Q: What chemical problem does this site on ATP synthase subunit delta, from Chloroflexota, pose for a 71-residue minibinder?

Target: MAKNPSSKRYALALYQLASENKSVEKCKLGLELCRDILDDSRITAFLGMPNIRVEKKIDLITTNLGEVDRLVVNLMGMLIQRDTTSLVADILNQYNKILDQESGLQRAHAVSAVVMTKQSQSRLSKFLSEVVGKDIELTTEVNSEMTAGLVARVGDKILDGSVKTRLRDLRKSLAEGAS

Starting binder: SLKKKLKKLAKKYAKEFKKALKKGEDLVSFFSRVVDAPLDEIEDSDDDEDAAEFIQFFLDEFFEEATESSQ

Computed backbone of the complex, before any changes:
Amino acid sequence: MAKNPSSKRYALALYQLASENKSVEKCKLGLELCRDILDDSRITAFLGMPNIRVEKKIDLITTNLGEVDRLVVNLMGMLIQRDTTSLVADILNQYNKILDQESGLQRAHAVSAVVMTKQSQSRLSKFLSEVVGKDIELTTEVNSEMTAGLVARVGDKILDGSVKTRLRDLRKSLAEGAS
Amino acid sequence: SLKKKLKKLAKKYAKEFKKALKKGEDLVSFFSRVVDAPLDEIEDSDDDEDAAEFIQFFLDEFFEEATESSQ
Repeated sequence: MAKNPSSKRYALALYQLASENKSVEKCKLGLELCRDILDDSRITAFLGMPNIRVEKKIDLITTNLGEVDRLVVNLMGMLIQRDTTSLVADILNQYNKILDQESGLQRAHAVSAVVMTKQSQSRLSKFLSEVVGKDIELTTEVNSEMTAGLVARVGDKILDGSVKTRLRDLRKSLAEGAS
Repeated sequence: SLKKKLKKLAKKYAKEFKKALKKGEDLVSFFSRVVDAPLDEIEDSDDDEDAAEFIQFFLDEFFEEATESSQ
């Protein structure tokens, strides 16, 4: 018997096919339904019975899913044939990681010297979206020790717009005058 | 007024940002230069407002101008 593909390989294959078919979100919803159905121990017990034909197992899943993208139905058929339906939750987790990387909601956090209004936050969010090419989910905080400006972290990037030179020059002047 | 000068400066740097983005320049180093741009105007002003508020105003105008779509 061949080794079962990892959950990451299944997720990547599904994402690539769903992208070609423009059904990426529909396949996400289908995987979520599959995960929910497989939480029912009666269904997992039925899928584990060796005397039941794979076609019957697939029919059970299809009946419980309602209308789901054909790619997800095909994936479930492959998992049923290989008795690896326990992978579905991890496949969904990996698929969501790929979505986060490719379709582009990016979390960002900004620290500012002064309180940002909602308008300021909206303008910053749009600017960061242009910089990284993704939609931005922004959180903010104020750091009163910052002299002026802001610092934004977006994924692995740091945009440092703090005014550090003026603070350093003042501290240097005070330290030299005090000594 | 200082805010009028800062708006003009923000527009200037927004144009340069758009050029830098198109050329694929390092936007991290560009952004640090943007924040320093208004400092001379703010130091020369006798306005009573806090310098941090004026820098935030400048950045807000820069962000809006840098993301402005054609009407």

A: The site spreads across a helix, strands and loops, mixing greasy side chains such as F127 and L150 with charged ones such as R123 and E130. A binder must cover the former without stranding the latter away from water. Residues numbered above 100 are the target's, and the rest are the binder's. Every structure and effect on binding here is a computed estimate, not a measurement.

Q: After V28N+L39D, how well does this binder bind?

A: Probably far less well, by prediction, with no reliable placement on the target. In the binder's second helix, V28 grazes I158 and L39 rests against V163. Both become polar, and aspartate plausibly suits a valine neighbour poorly, though either substitution could be responsible.

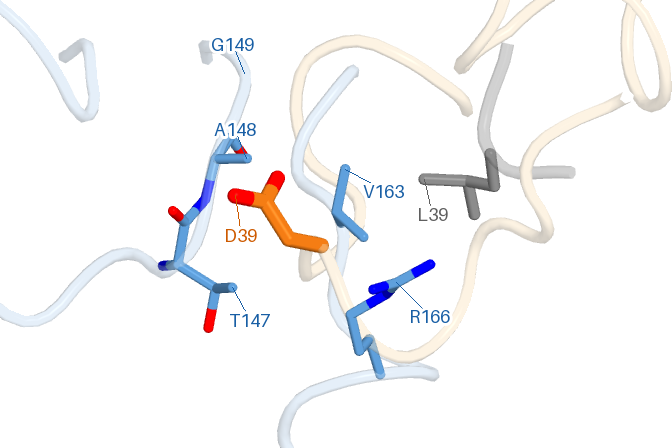
L39D is overlaid on the earlier pose near target V163 and R166, with the old side chain gray, the new one orange and target residues blue. The close-ups each come from a single predicted structure, whose polar contacts are dashed; the discussion ignores those that don't recur across predictions.

Q: Does E43Q+F62H show enhanced affinity over the running best?

A: No, predicted affinity is greatly diminished, and the pose becomes uncertain. E43, in the second helix, has no lasting target contact, whereas F62, in the third, lies against F127. A smaller, more polar histidine may be a poor partner for that ring.

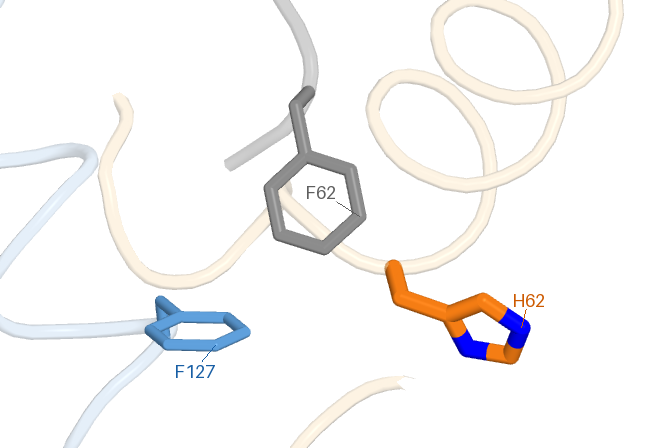
F62H is overlaid on the earlier pose beside target F127.

Q: So if I introduce D40N+F63M, does binding go down?

A: Yes, it is predicted to drop sharply, leaving no dependable pose. D40, in the second helix, does not engage the target, but F63, in the third, nestles among R123, L124, F127 and L150. Flexible methionine might fill that space less firmly here, although this pair cannot establish that.

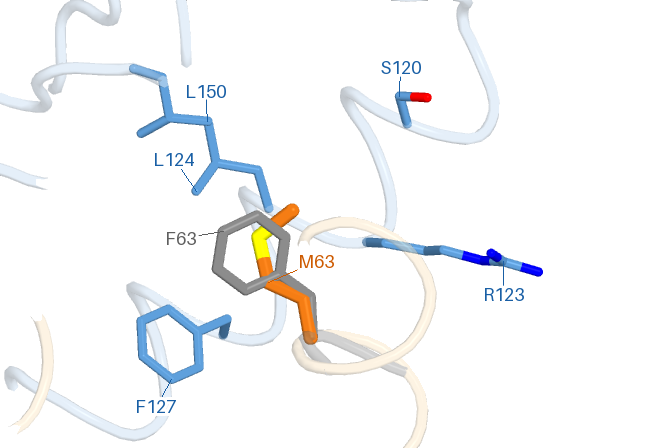
F63M is overlaid on the earlier pose among target R123, L124, F127 and L150.

Q: What is the impact of E43S+L59D on binding strength?

A: Predicted strength decreases greatly, and no convincing complex forms. While E43 makes no regular contact, L59 in the third helix covers G149 and L150. Aspartate there would probably shed water without finding a compensating charge.

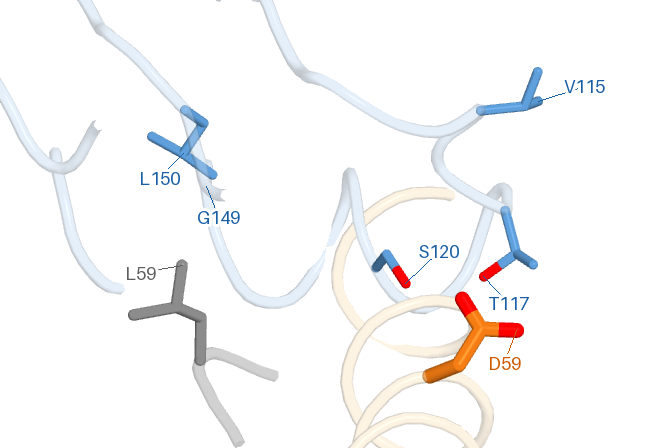
L59D is overlaid on the earlier pose near target G149 and L150.

Q: True or false: with F17I+F31Q, the binder no longer binds as well as the running best.

A: True, it is expected to bind far less well, with its position unresolved. F17, in the first helix, meets F127 and V131. F31, in the second, spans F127, L150 and the stretch from L159 to G161. Losing both rings likely removes much of the nonpolar fit.

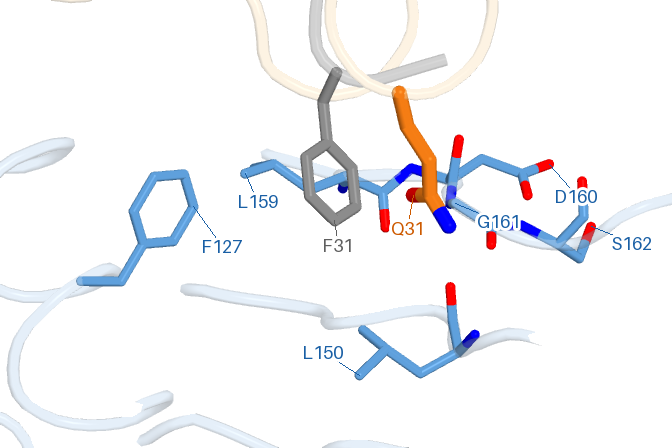
F31Q is overlaid on the earlier pose near target F127, L150 and L159 to S162.

Q: Is F63L+A66R a stronger binder, a weaker binder, or no change?

A: A much weaker binder, by prediction, without a trustworthy pose. F63 and A66 both touch F127 from the third helix. Leucine offers less surface than phenylalanine, and arginine may crowd the space that alanine fits, but their effects cannot be separated.

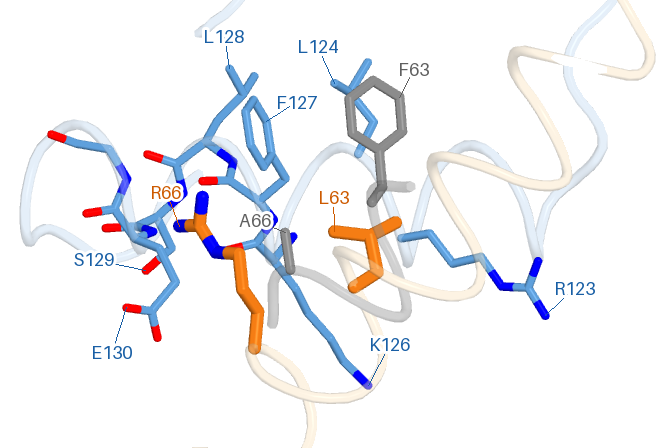
F63L+A66R is overlaid on the earlier pose near target R123, L124, K126 and F127.

Q: How well does the binder do after Y13E+E64Q?

A: It is predicted to bind better, and this mutant becomes the running best. Position 13, in the first helix, has no persistent target contact before or after. In the third helix, Q64 still leans on R123, with a hydrogen bond replacing the salt bridge. These contacts do not explain the gain.

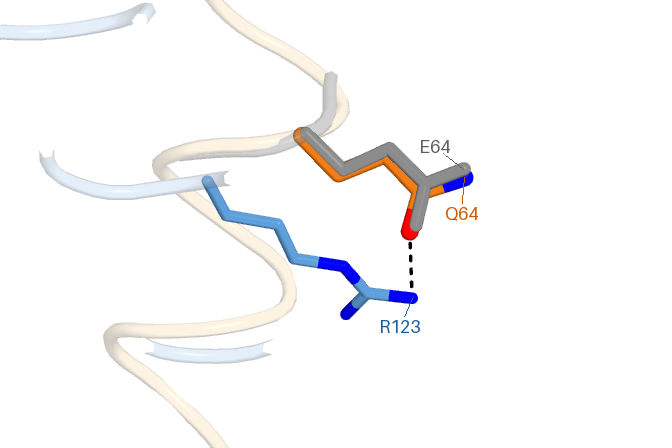
E64Q is shown beside target R123.

Q: Is affinity enhanced over the running best by L39D+I55V?

A: No, computed affinity is much diminished, and the placement is unreliable. L39 touches V163 and L167 in the running best, while I55 in the third helix touches A148. Valine shortens that reach, but L39D now appears in two poor mutants, suggesting that charge is unwelcome there.

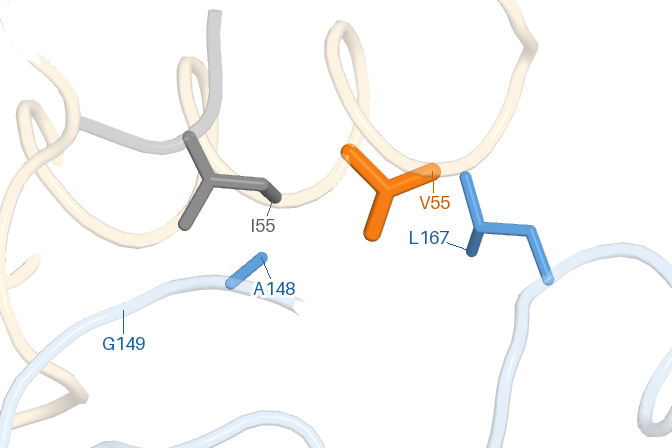
I55V is overlaid on the earlier pose near target A148, G149 and L167.

Q: If I introduce F63M+Q64E, does binding go down?

A: Yes, predicted binding drops steeply, with no settled pose. The mutant swaps out the ring lying against L124, F127 and L150, and restores the original glutamate near R123. Since E64 forms a salt bridge in the starting design, methionine seems the likelier cause in this background.

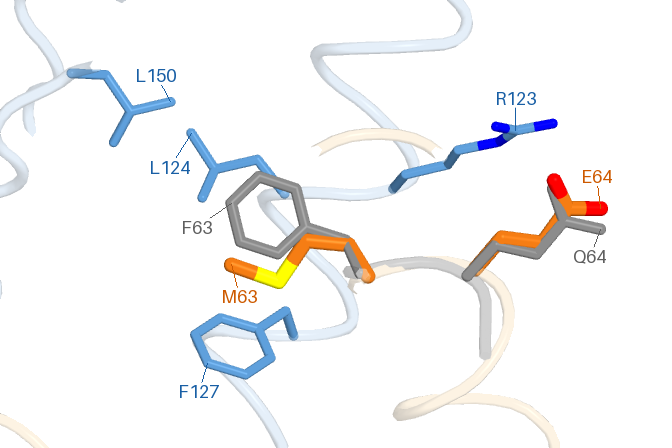
F63M+Q64E is overlaid on the earlier pose near target R123, L124, F127 and L150.

Q: What does F30A+Q64E do to binding strength?

A: Predicted strength increases, making this the running best, with Y13E retained. E64 regains its salt bridge to R123. Position 30, in the second helix, holds no regular target contact with either side chain. Elsewhere, L27 gains L159, while F31 loses L150 and T67 loses E130. Removing the ring may let the helices settle differently, but neither substitution is tested alone.

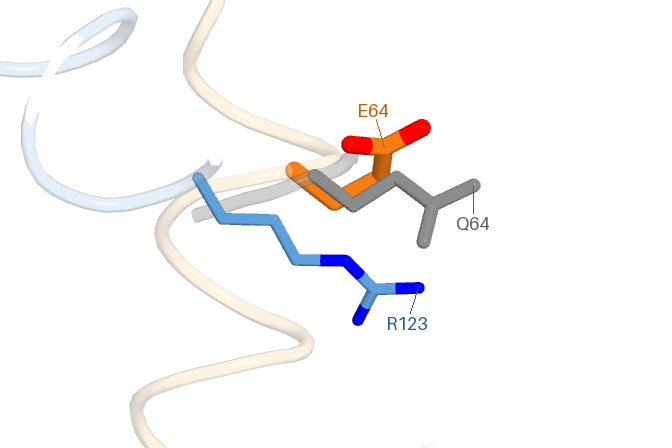
Q64E is shown beside target R123.

Q: True or false: with F54L+F63M, the binder no longer matches the running best.

A: False; it is predicted to bind about as well, and the running best stays. Position 54, in the third helix, remains outside the interface. M63 keeps L124, F127 and L150 but loses R123, and L39 picks up R166. Methionine can therefore serve here, so the earlier losses may depend on the rest of the binder.

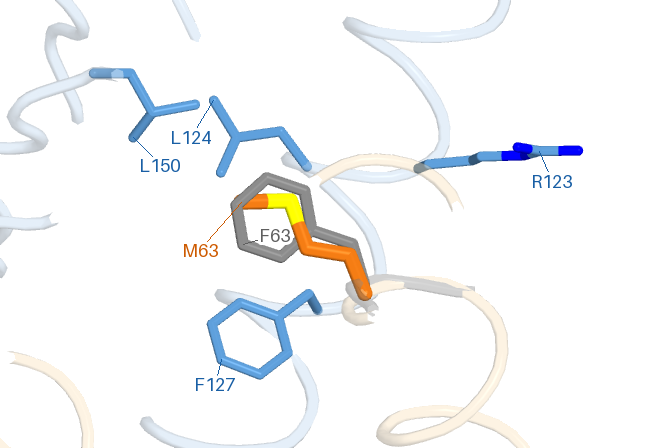
F63M is shown among target R123, L124, F127 and L150.

Q: Where does L27P+F63L fall: stronger, weaker, or no change?

A: Weaker, according to the prediction. P27 keeps V131 but loses L159, and proline may strain the second helix. L63 keeps R123, L124 and F127 but no longer reaches L150. T67 regains E130, yet D60 stops nestling against S120 and E61 loses its salt bridge to R123, suggesting a looser fit.

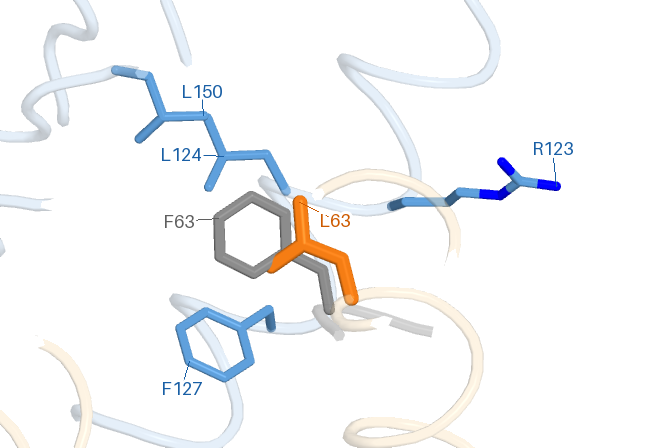
F63L is shown among target R123, L124, F127 and L150.

Q: After D60G+F63Y, how well does it bind?

A: Probably far less well, as modelled. D60, in the third helix, hydrogen-bonds to S120 and makes a backbone hydrogen bond with R123, whereas glycine only brushes R123. Y63 retains the neighbours of F63. Q56 gains M116 and a hydrogen bond to the V115 backbone, but L59 loses L150. Lost hydrogen bonds, a floppier helix or a hydroxyl in greasy surroundings could each contribute.

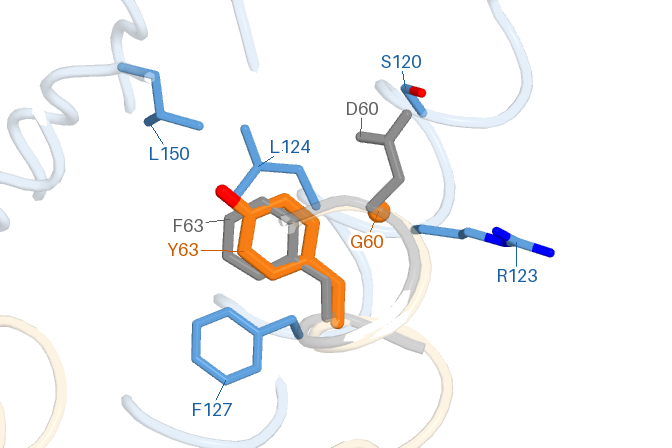
D60G+F63Y is shown near target S120, R123, L124, F127 and L150.

Q: Does E43P+D50E show enhanced affinity?

A: No, predicted affinity is comparable, so neither substitution is kept. Position 43 in the second helix and position 50 in a loop stay clear of the target, which may explain the tolerance. T67 gains a hydrogen bond to the F127 backbone without evident benefit.

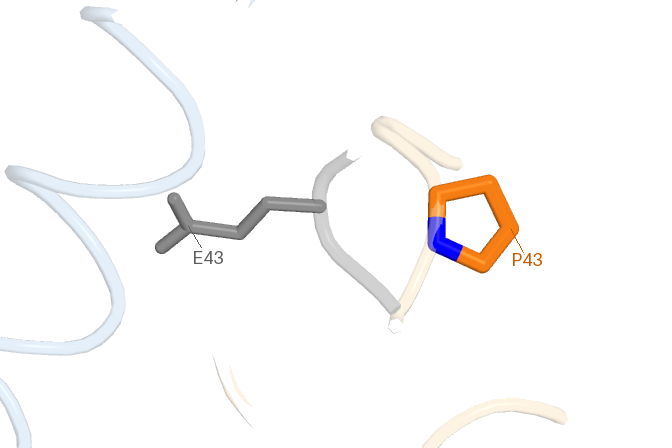
E43P is shown with the old binder overlaid on the new pose and no target residue close enough to draw.

Q: And if I introduce F17N+F31Y, does binding go down?

A: Yes, it is expected to drop a long way, and the pose cannot be trusted. Asparagine replaces the ring against F127 and V131 with a small polar group. Tyrosine adds a hydroxyl where F31 fits against F127 and L159 to G161. Either could spoil a close nonpolar fit.

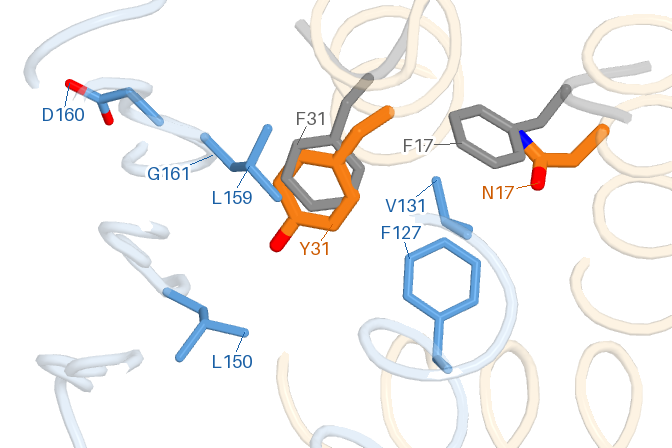
F17N+F31Y is shown near target F127, V131, L150 and L159 to G161.

Q: How does F31A+L59A affect binding strength?

A: Predicted strength decreases greatly, again with no credible pose. F31 covers F127 and L159 to G161, and L59 covers G149 and L150. Alanine is nonpolar and favors helices, so the loss suggests that bulk matters at one or both positions.

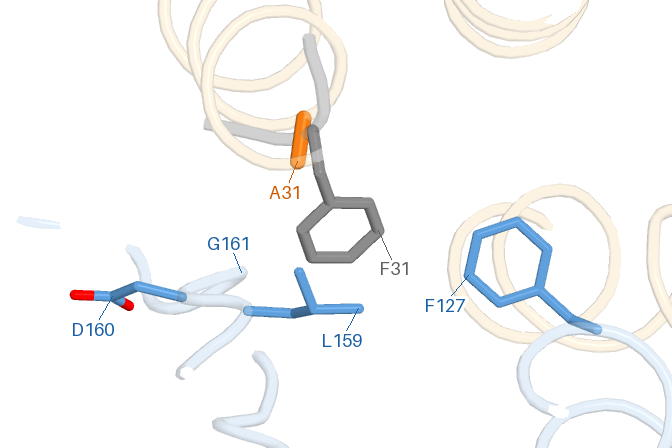
F31A is overlaid on the earlier pose near target F127, L159, D160 and G161.

Q: Which design comes out best overall?

A: The one carrying Y13E+F30A, with position 64 back at glutamate. Its modelled interface is confident, and it is predicted to bind far better than the start. Neither changed residue holds a lasting target contact, so the benefit is presumably indirect.

Best design: SLKKKLKKLAKKEAKEFKKALKKGEDLVSAFSRVVDAPLDEIEDSDDDEDAAEFIQFFLDEFFEEATESSQ

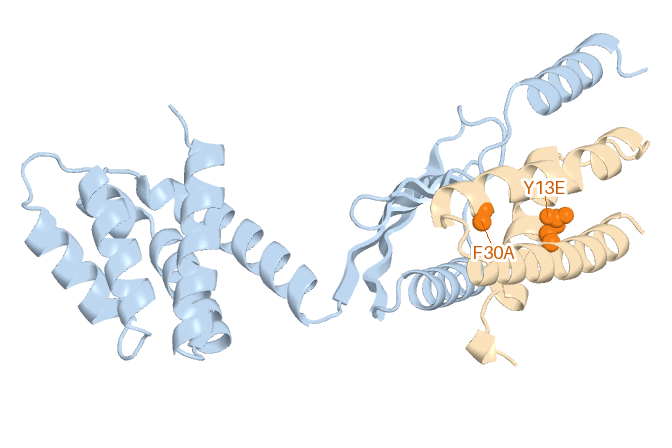
The whole final complex shows the target in pale blue, the binder in pale orange and the side chains that differ from the start as orange spheres.

Q: What does this target want from a binder?

A: The predictions favor a broad nonpolar face. Binder F17, F31, F62 and F63 surround target F127, with small A66 alongside. L27 meets V131 and L159, L59 covers G149 and L150, and L39 and I55 meet V163. Phenylalanine is the safest choice at 63, with methionine tolerated in only one setting. At the edge, the favored design places D60 by S120, and E61 and E64 by R123, although glutamine also serves at 64.

The predictions disfavor mutants that put charge at 39 or 59, shrink or polarize the aromatic cluster, or bring proline to 27, glycine to 60 or arginine to 66. Because substitutions come in pairs, each individual preference remains an inference. The modelled gains come with that nonpolar face intact and with changes outside the contacts, at 13 and 30.